Biochemist: The target is an HMA domain-containing protein from Sulfodiicoccus acidiphilus: MSEFRAELTVTDVTCDRCARRVEEALKSLEGVREVKVELLPSGRALVSLSLTRELGEDLIREALRNASAGTRHNYTILHYTVVG

The starting antibody Fv, numbered sequentially along its heavy (H:) and light (L:) chains, is: VH: EVQLQQSGPELVQPGASVKISCKTSGYTSKLRLIHWVKQSHGKSLEWIGGILLVDGEISYKQSFKDKATLTVDKSSSTAYMELNSLTSEDSAVYYCATVFFEYWGQGTLVTVSA VL: DILLTQSPAILSVSPGERVSFSCRASQSVGSRLHWFQQRINGSPRLLIEYASNLASGIPSRFSGSGSGTDFTLTINSVESEDIADYYCQQRSGYLYTFGSGTKLEIK

Predicted structure:
């Protein structure tokens, strides 16, 4: 069974509530098995995704934008890489 | 396998500086965070700061802001922590760790003696 | 700073017994509470992340529970290799803090 991993940094993820919004949004995407969010003191988050297939960066960006809609936050990707 | 190899123990005089290295291996991603943690003898763990290797962004616990300087050499996958103006209160084991604290270095003992 | 209070400071048990470690946070950390083991002369080792998720390679006799301010690490049948100090850690926001630790002794 193929397993992929993506790692990204996301801006404006500042607290547990933001982290939960990001987790929920990304978990809802097809092919996402696991989402881990590490809150950084700088107000960014480092996000690790376990995937069953490759996932386009645009799909992730749209999910994050939708998750921040209606809040005072704007979750945008700064760095993105696929591992394996 | 992810491994963090730290530089060896240091015996230094008060007022000196020391630079500890933490070389990572086995990571295929360039996007990583290295944390630094202090453990004084018989005491709990204390987070010092972290450096994001991809762009060099640094965060410090306020109490370490003037004590520690974090740097990274991307080409060798090595993170560094320099401790300045050493006193006996800086005597401790210092660890580096990866994001999520999943992997830790073996620790570097720093002993500050007269 | 979020203070993590661990109790008791020392647990002394016999092999095969069930043991529980307590960690209380001074304010809610949600589920962003993690547990580490440190054997003598060893580095900290991640046991449980996000309150209840067993870390990779950790035996199933370890488990974690709790949310908000009250958290528990449990070893359901203690083995001699479990002699160590145990620390909780929170990463719920701006600063990361560790508890004072609980030492596990085997009689």

Structural biologist: Every structure and binding outcome here is a prediction, with no measurement behind it.

Biochemist: Take H:L31R with L:Y96Q. H:Leu31 lies against the target's Glu7, Leu8 and Thr9, while L:Tyr96 touches Pro41 and hydrogen-bonds to Glu38 and the Leu39 backbone. Does the predicted hold differ?

Structural biologist: Yes, it loosens. H:Arg31 finds no stable partner and L:Gln96 only grazes Glu38, so both sites probably contribute less.

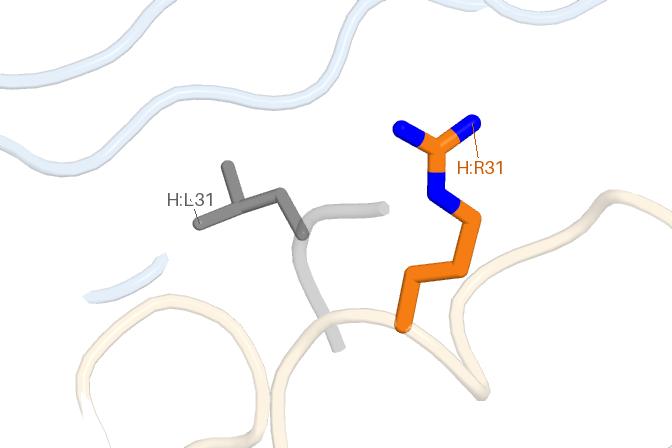
H:L31R, with no target residue near enough to draw; close-ups show old side chains gray, new ones orange and target residues blue. Throughout, dashed lines are the polar contacts of just the one model drawn; some don't hold up in repeat predictions, and the text doesn't count them.

Biochemist: H:S29N and L:G93P replace a hydrogen bond donor to Glu7 and a glycine skimming Leu39. Better, worse or tie?

Structural biologist: Worse, as modelled. H:Asn29 meets Val83 and L:Pro93 meets Leu39, perhaps too little to repay losing the Glu7 bond and L:Arg91's salt bridge to Glu38.

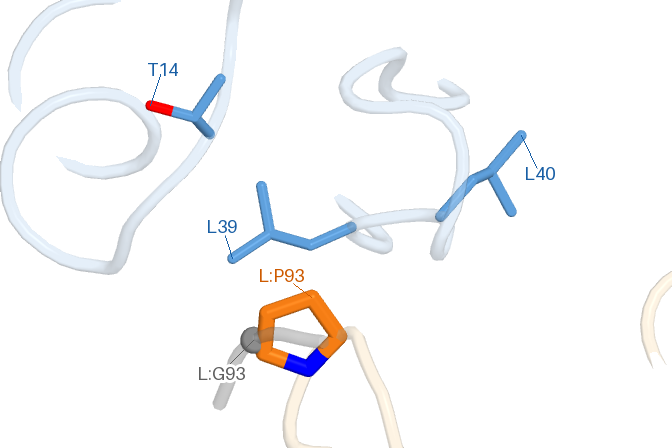
L:G93P with Thr14, Leu39 and Leu40.

Biochemist: H:S29G, H:L31V, L:R91M and L:Y96F alter the contacts with Glu7 to Thr9 and with Glu38. What is the expected effect?

Structural biologist: Essentially none. L:Met91 and L:Phe96 rest against Glu38, and H:Val31 reaches Leu46 and His79. New salt bridges from H:Glu102 may help offset the lost polar bonds.

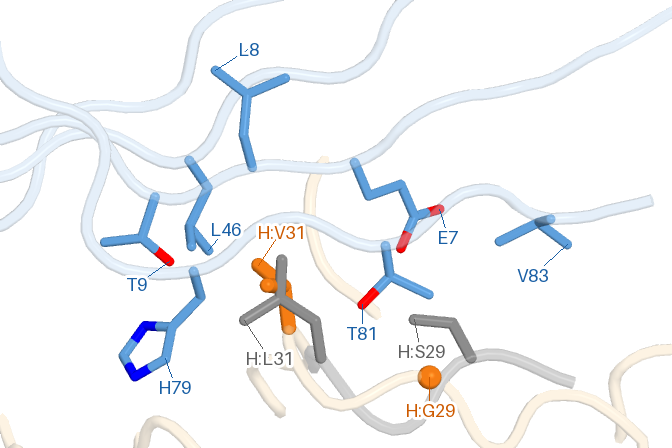
H:L31V and H:S29G with Glu7, Leu8, Leu46 and His79.

Biochemist: Consider H:L33V, H:I58T and L:G30S. H:Leu33 brushes Leu40 and Leu46, H:Ile58 has no lasting contact, and L:Gly30 skims Asp16. Is a gain predicted?

Structural biologist: No, a loss. H:Val33 sits closer to both leucines and L:Ser30 hydrogen-bonds to Asp16, so the new contacts don't explain it.

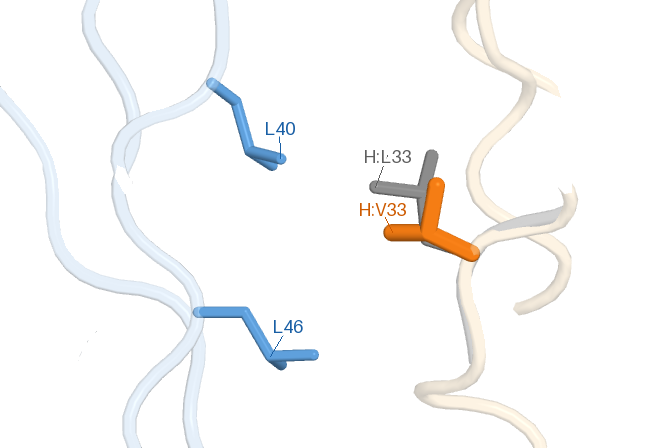
H:L33V with Leu40 and Leu46.

Biochemist: In H:E57L, L:S92Y and L:Y96R, the old glutamate bonds to Ser42 and Arg44, the serine grazes Asp16 and Leu39, and the tyrosine bonds to Glu38. True or false: this mutant should outperform the parent.

Structural biologist: True, by prediction, and it becomes the parent. H:Leu57 covers Leu40 and Arg44, L:Tyr92 leans on Asp16, and L:Arg96 forms a salt bridge with Glu38. Nonpolar cover for Leu40 and a countercharge for Glu38 could both help.

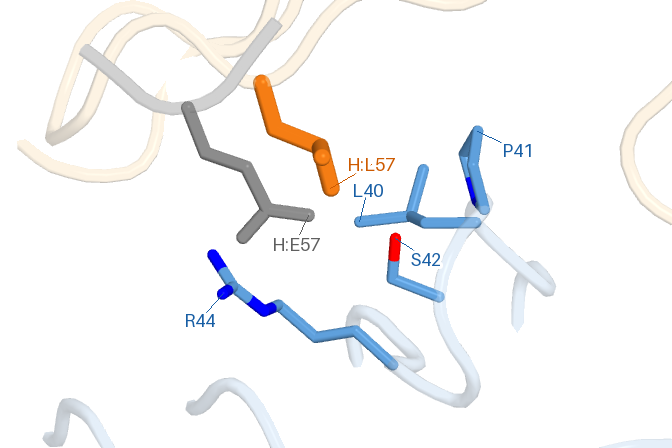
H:E57L with Leu40, Pro41, Ser42 and Arg44.

Biochemist: Next come H:L31I, H:R32Y, H:L33V and L:G30S. H:Leu31 now touches Glu7, His79 and Thr81, H:Leu33 touches Leu40, and the others have no firm contact. Does predicted binding go down?

Structural biologist: It goes up, and all four carry forward. H:Ile31 spans Leu8, His79, Tyr80 and Thr81, plausibly fitting these strands better, while H:Tyr32 grazes Leu46. H:L33V and L:G30S also appear in the previous losing mutant, so context seems to matter.

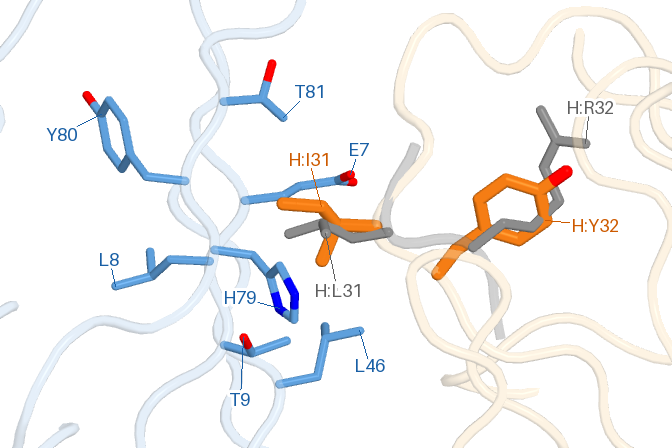
H:L31I and H:R32Y with Leu8, Leu46, His79, Tyr80 and Thr81.

Biochemist: H:Leu57 contacts Pro41 and Arg44, and L:Tyr94 contacts Leu40 and Pro41. With H:L57E and L:Y94E, does the modelled grip differ?

Structural biologist: Yes, it weakens greatly. H:Glu57 regains its Ser42 and Arg44 bonds, but L:Glu94 loses Leu40. Burying charges beside this nonpolar patch is probably costly.

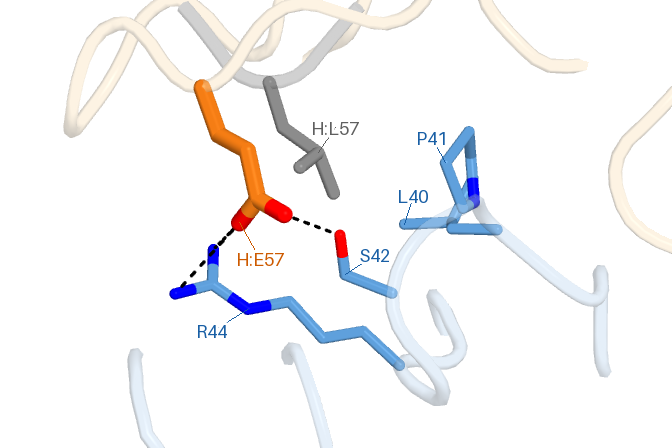
H:L57E with Leu40, Pro41, Ser42 and Arg44.

Biochemist: How would you rate H:Y27E, H:S29A, H:L52P and H:D55A? H:Tyr27 grazes Glu7, H:Ser29 bonds to it, H:Leu52 touches Thr9, and H:Asp55 engages Arg44 and His79.

Structural biologist: Far worse, in the prediction. Positions 27 and 29 turn to Val83, H:Pro52 and H:Ala55 disengage, and H:Ile31 loses most of its contacts. Heavy-chain CDR1 and CDR2 may depend on each other.

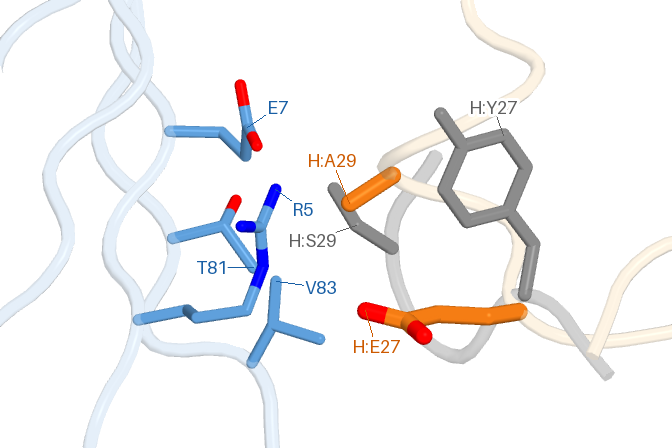
H:S29A and H:Y27E with Arg5, Glu7 and Val83.

Biochemist: H:Y32R, L:R91S and L:G93T replace a light touch on Leu46, a salt bridge to Glu38 and a light touch on Leu39. The expected consequence?

Structural biologist: Decline. H:Arg32 and L:Thr93 hold nothing, and L:Ser91 hardly reaches Glu38. With L:Tyr50's bond to it also gone, that acid is probably less well satisfied.

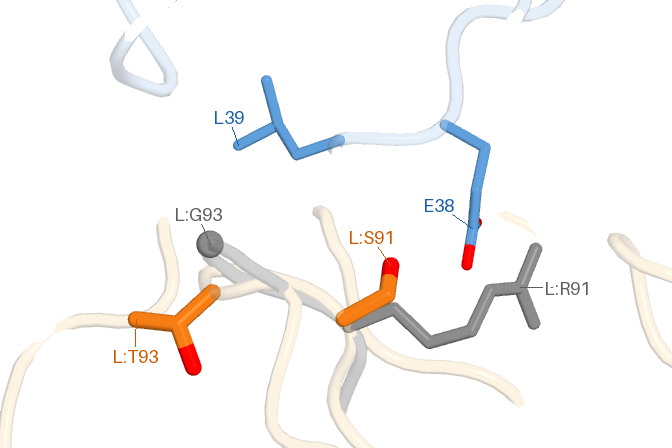
L:R91S and L:G93T with Glu38 and Leu39.

Biochemist: Do H:I31V, H:Y32I, H:V54N and L:R91K make a predicted gain? The old residues respectively touch Leu8 and His79 to Thr81, graze Leu46, contact His79 and pair with Glu38.

Structural biologist: No, a large loss. L:Lys91 keeps the salt bridge, but H:Val31 touches only Leu46, and H:Ile32 and H:Asn54 engage nothing. Uncovering His79 is a likely cost.

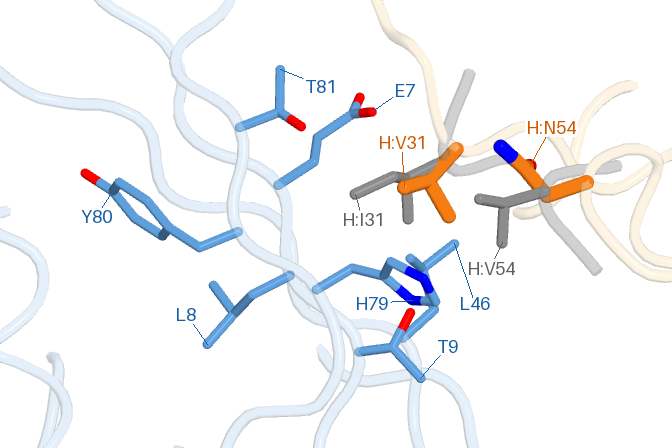
H:I31V and H:V54N with Leu8, Leu46 and His79.

Biochemist: Take H:L52F, H:D55L, L:Y92Q and L:G93W, where the parent contacts Thr9, Arg44, His79 and Asp16 and skims Leu39. Would this mutant outperform it?

Structural biologist: It is predicted to fall far short. H:Phe52 moves to Leu40, H:Leu55 touches Arg44 without a salt bridge, and L:Gln92 leaves Asp16. L:Trp93 reaches Thr14 and Pro41, but the added bulk may shift the pose, since H:Ile31 loses His79 to Thr81.

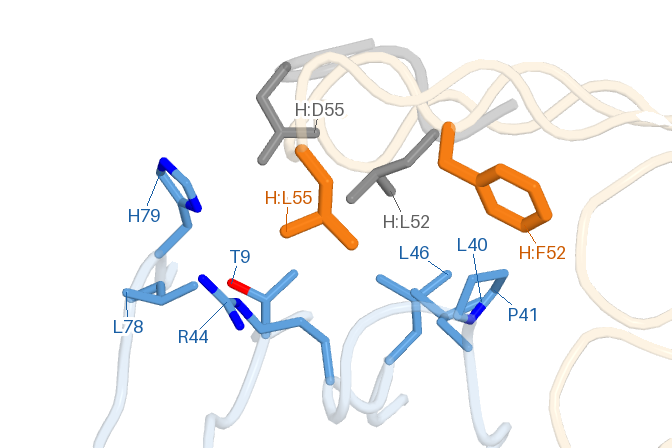
H:D55L and H:L52F with Thr9, Leu40, Arg44 and His79.

Biochemist: H:L57F, L:Y94F and L:R96F replace two residues flanking Pro41 and the arginine bonded to Glu38 and the Leu39 backbone. Does expected binding fall?

Structural biologist: Yes, steeply. H:Phe57 and L:Phe94 keep similar contacts, while L:Phe96 merely lies against Glu38. I suspect the lost charge pair, although phenylalanine there is tolerated in the earlier tie, whose parent has no such pair at 96.

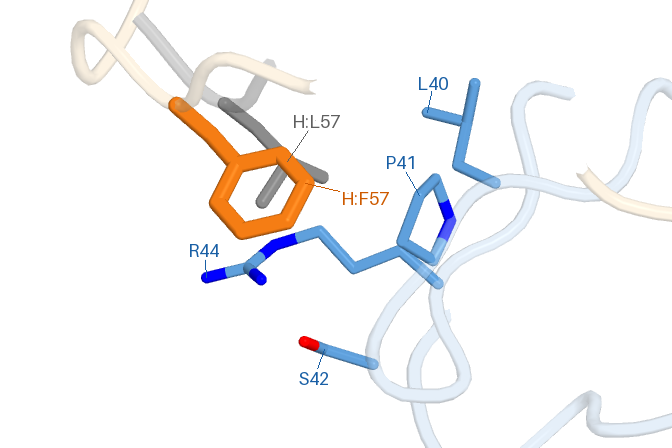
H:L57F with Pro41, Ser42 and Arg44.

Biochemist: With H:Y27R, H:V54T and L:R96T, at residues grazing Glu7, touching His79 and pairing with Glu38, is the computed hold any different?

Structural biologist: Yes, weaker. H:Arg27 skims Val83 and Gly84 and H:Thr54 keeps His79, but L:Thr96 loses contact, again suggesting that Arg96 matters.

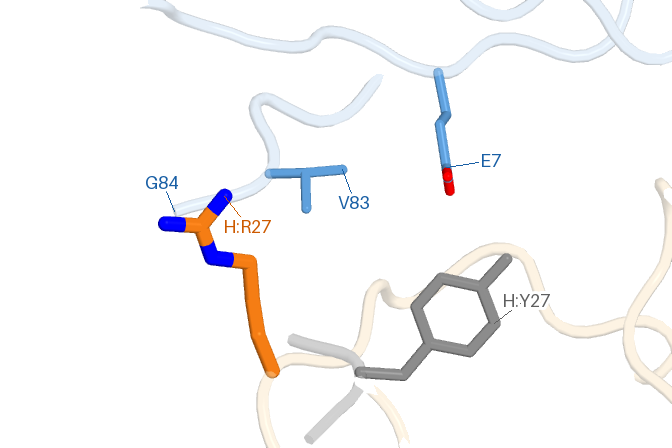
H:Y27R with Glu7, Val83 and Gly84.

Biochemist: Better, worse or tie for H:S29A, H:I31D, H:V54L and L:G93E? The originals bond to Glu7, cover Leu8 and His79 to Thr81, touch His79 and skim Leu39.

Structural biologist: Much worse, as computed. H:Ala29 only brushes Glu7 and Thr81, and the other three detach. Aspartate likely suits neither the packing site at 31 nor nearby Glu7.

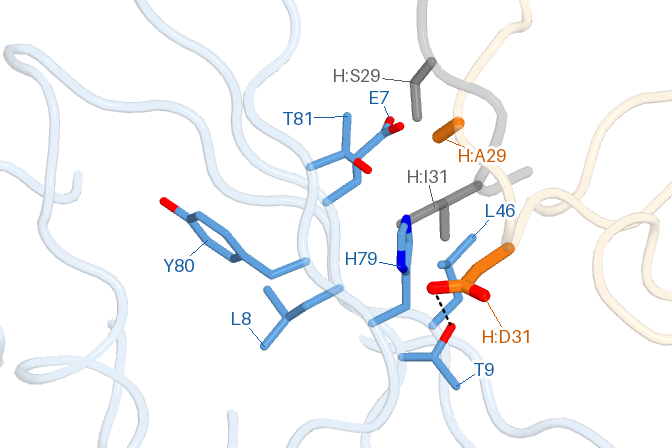
H:I31D and H:S29A with Glu7, Leu8, His79 and Thr81.

Biochemist: H:V99F and H:E102A are in CDR3, where the valine contacts Glu38 and Leu46 and the glutamate has no stable partner. What is the predicted consequence?

Structural biologist: Improvement, so both join the parent. H:Phe99 lies against Arg5, H:His35 bonds to Glu38, and H:Tyr27 takes over Glu7 from H:Ser29. An aromatic ring suits an arginine neighbour, but neither change is isolated.

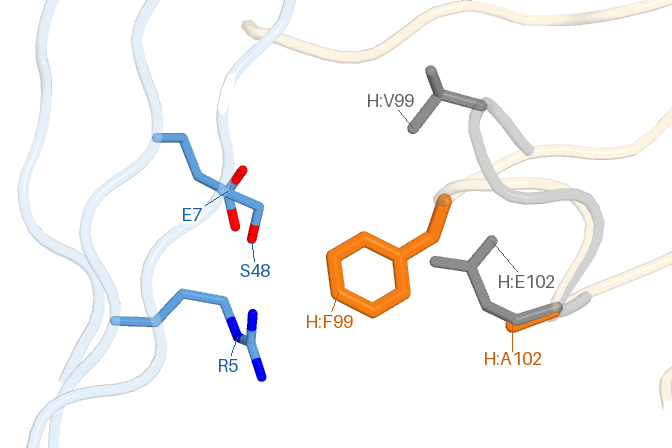
H:V99F and H:E102A with Arg5, Glu7 and Ser48.

Biochemist: Should H:I31M, H:F100L and L:Y92D count as a gain? H:Ile31 covers Glu7, Leu8 and His79 to Thr81, H:Phe100 spans Lys36 to Glu38, Leu46 and Ser48, and L:Tyr92 touches Asp16.

Structural biologist: No, the predicted loss is large. H:Met31 trades Tyr80 and Thr81 for Thr9 and Leu46, H:Leu100 keeps only Lys36 and Glu38, and L:Asp92 sits close to Asp16. Reduced packing and charge repulsion probably combine.

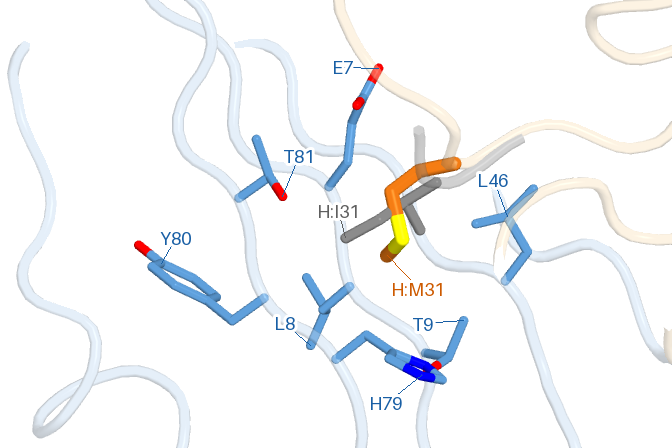
H:I31M with Thr9, Leu46, His79, Tyr80 and Thr81.

Biochemist: Which design comes out best?

Structural biologist: The parent carrying H:L31I, H:R32Y, H:L33V, H:E57L, H:V99F, H:E102A, L:G30S, L:S92Y and L:Y96R. It is predicted to bind far better than the start, with a confidently modelled interface: VH: EVQLQQSGPELVQPGASVKISCKTSGYTSKIYVIHWVKQSHGKSLEWIGGILLVDGLISYKQSFKDKATLTVDKSSSTAYMELNSLTSEDSAVYYCATFFFAYWGQGTLVTVSA VL: DILLTQSPAILSVSPGERVSFSCRASQSVSSRLHWFQQRINGSPRLLIEYASNLASGIPSRFSGSGSGTDFTLTINSVESEDIADYYCQQRYGYLRTFGSGTKLEIK

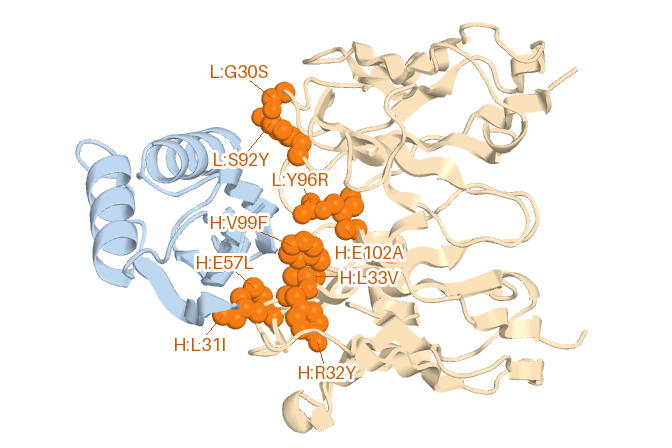
The final complex, target pale blue and binder pale orange, with side chains differing from the start as orange spheres.

Biochemist: What does this target want?

Structural biologist: The predictions favor nonpolar packing with matched charges, though the changes come in groups, so individual roles are inferred. Isoleucine at H:31 and valine at H:54 cover the region around His79. H:Val33, H:Leu57 and L:Tyr94 cover Leu40 and Pro41, while phenylalanines at H:99 and H:100 meet Arg5 and the Lys36 to Glu38 strand. Glu38 favors arginine at L:96, Asp16 and Glu23 pair with L:Arg32, and Arg44 pairs with H:Asp55. Avoid charges at H:31, acids at H:57 and L:94, an acid facing Asp16 at L:92, and replacements that give up these packing contacts or the L:96 salt bridge.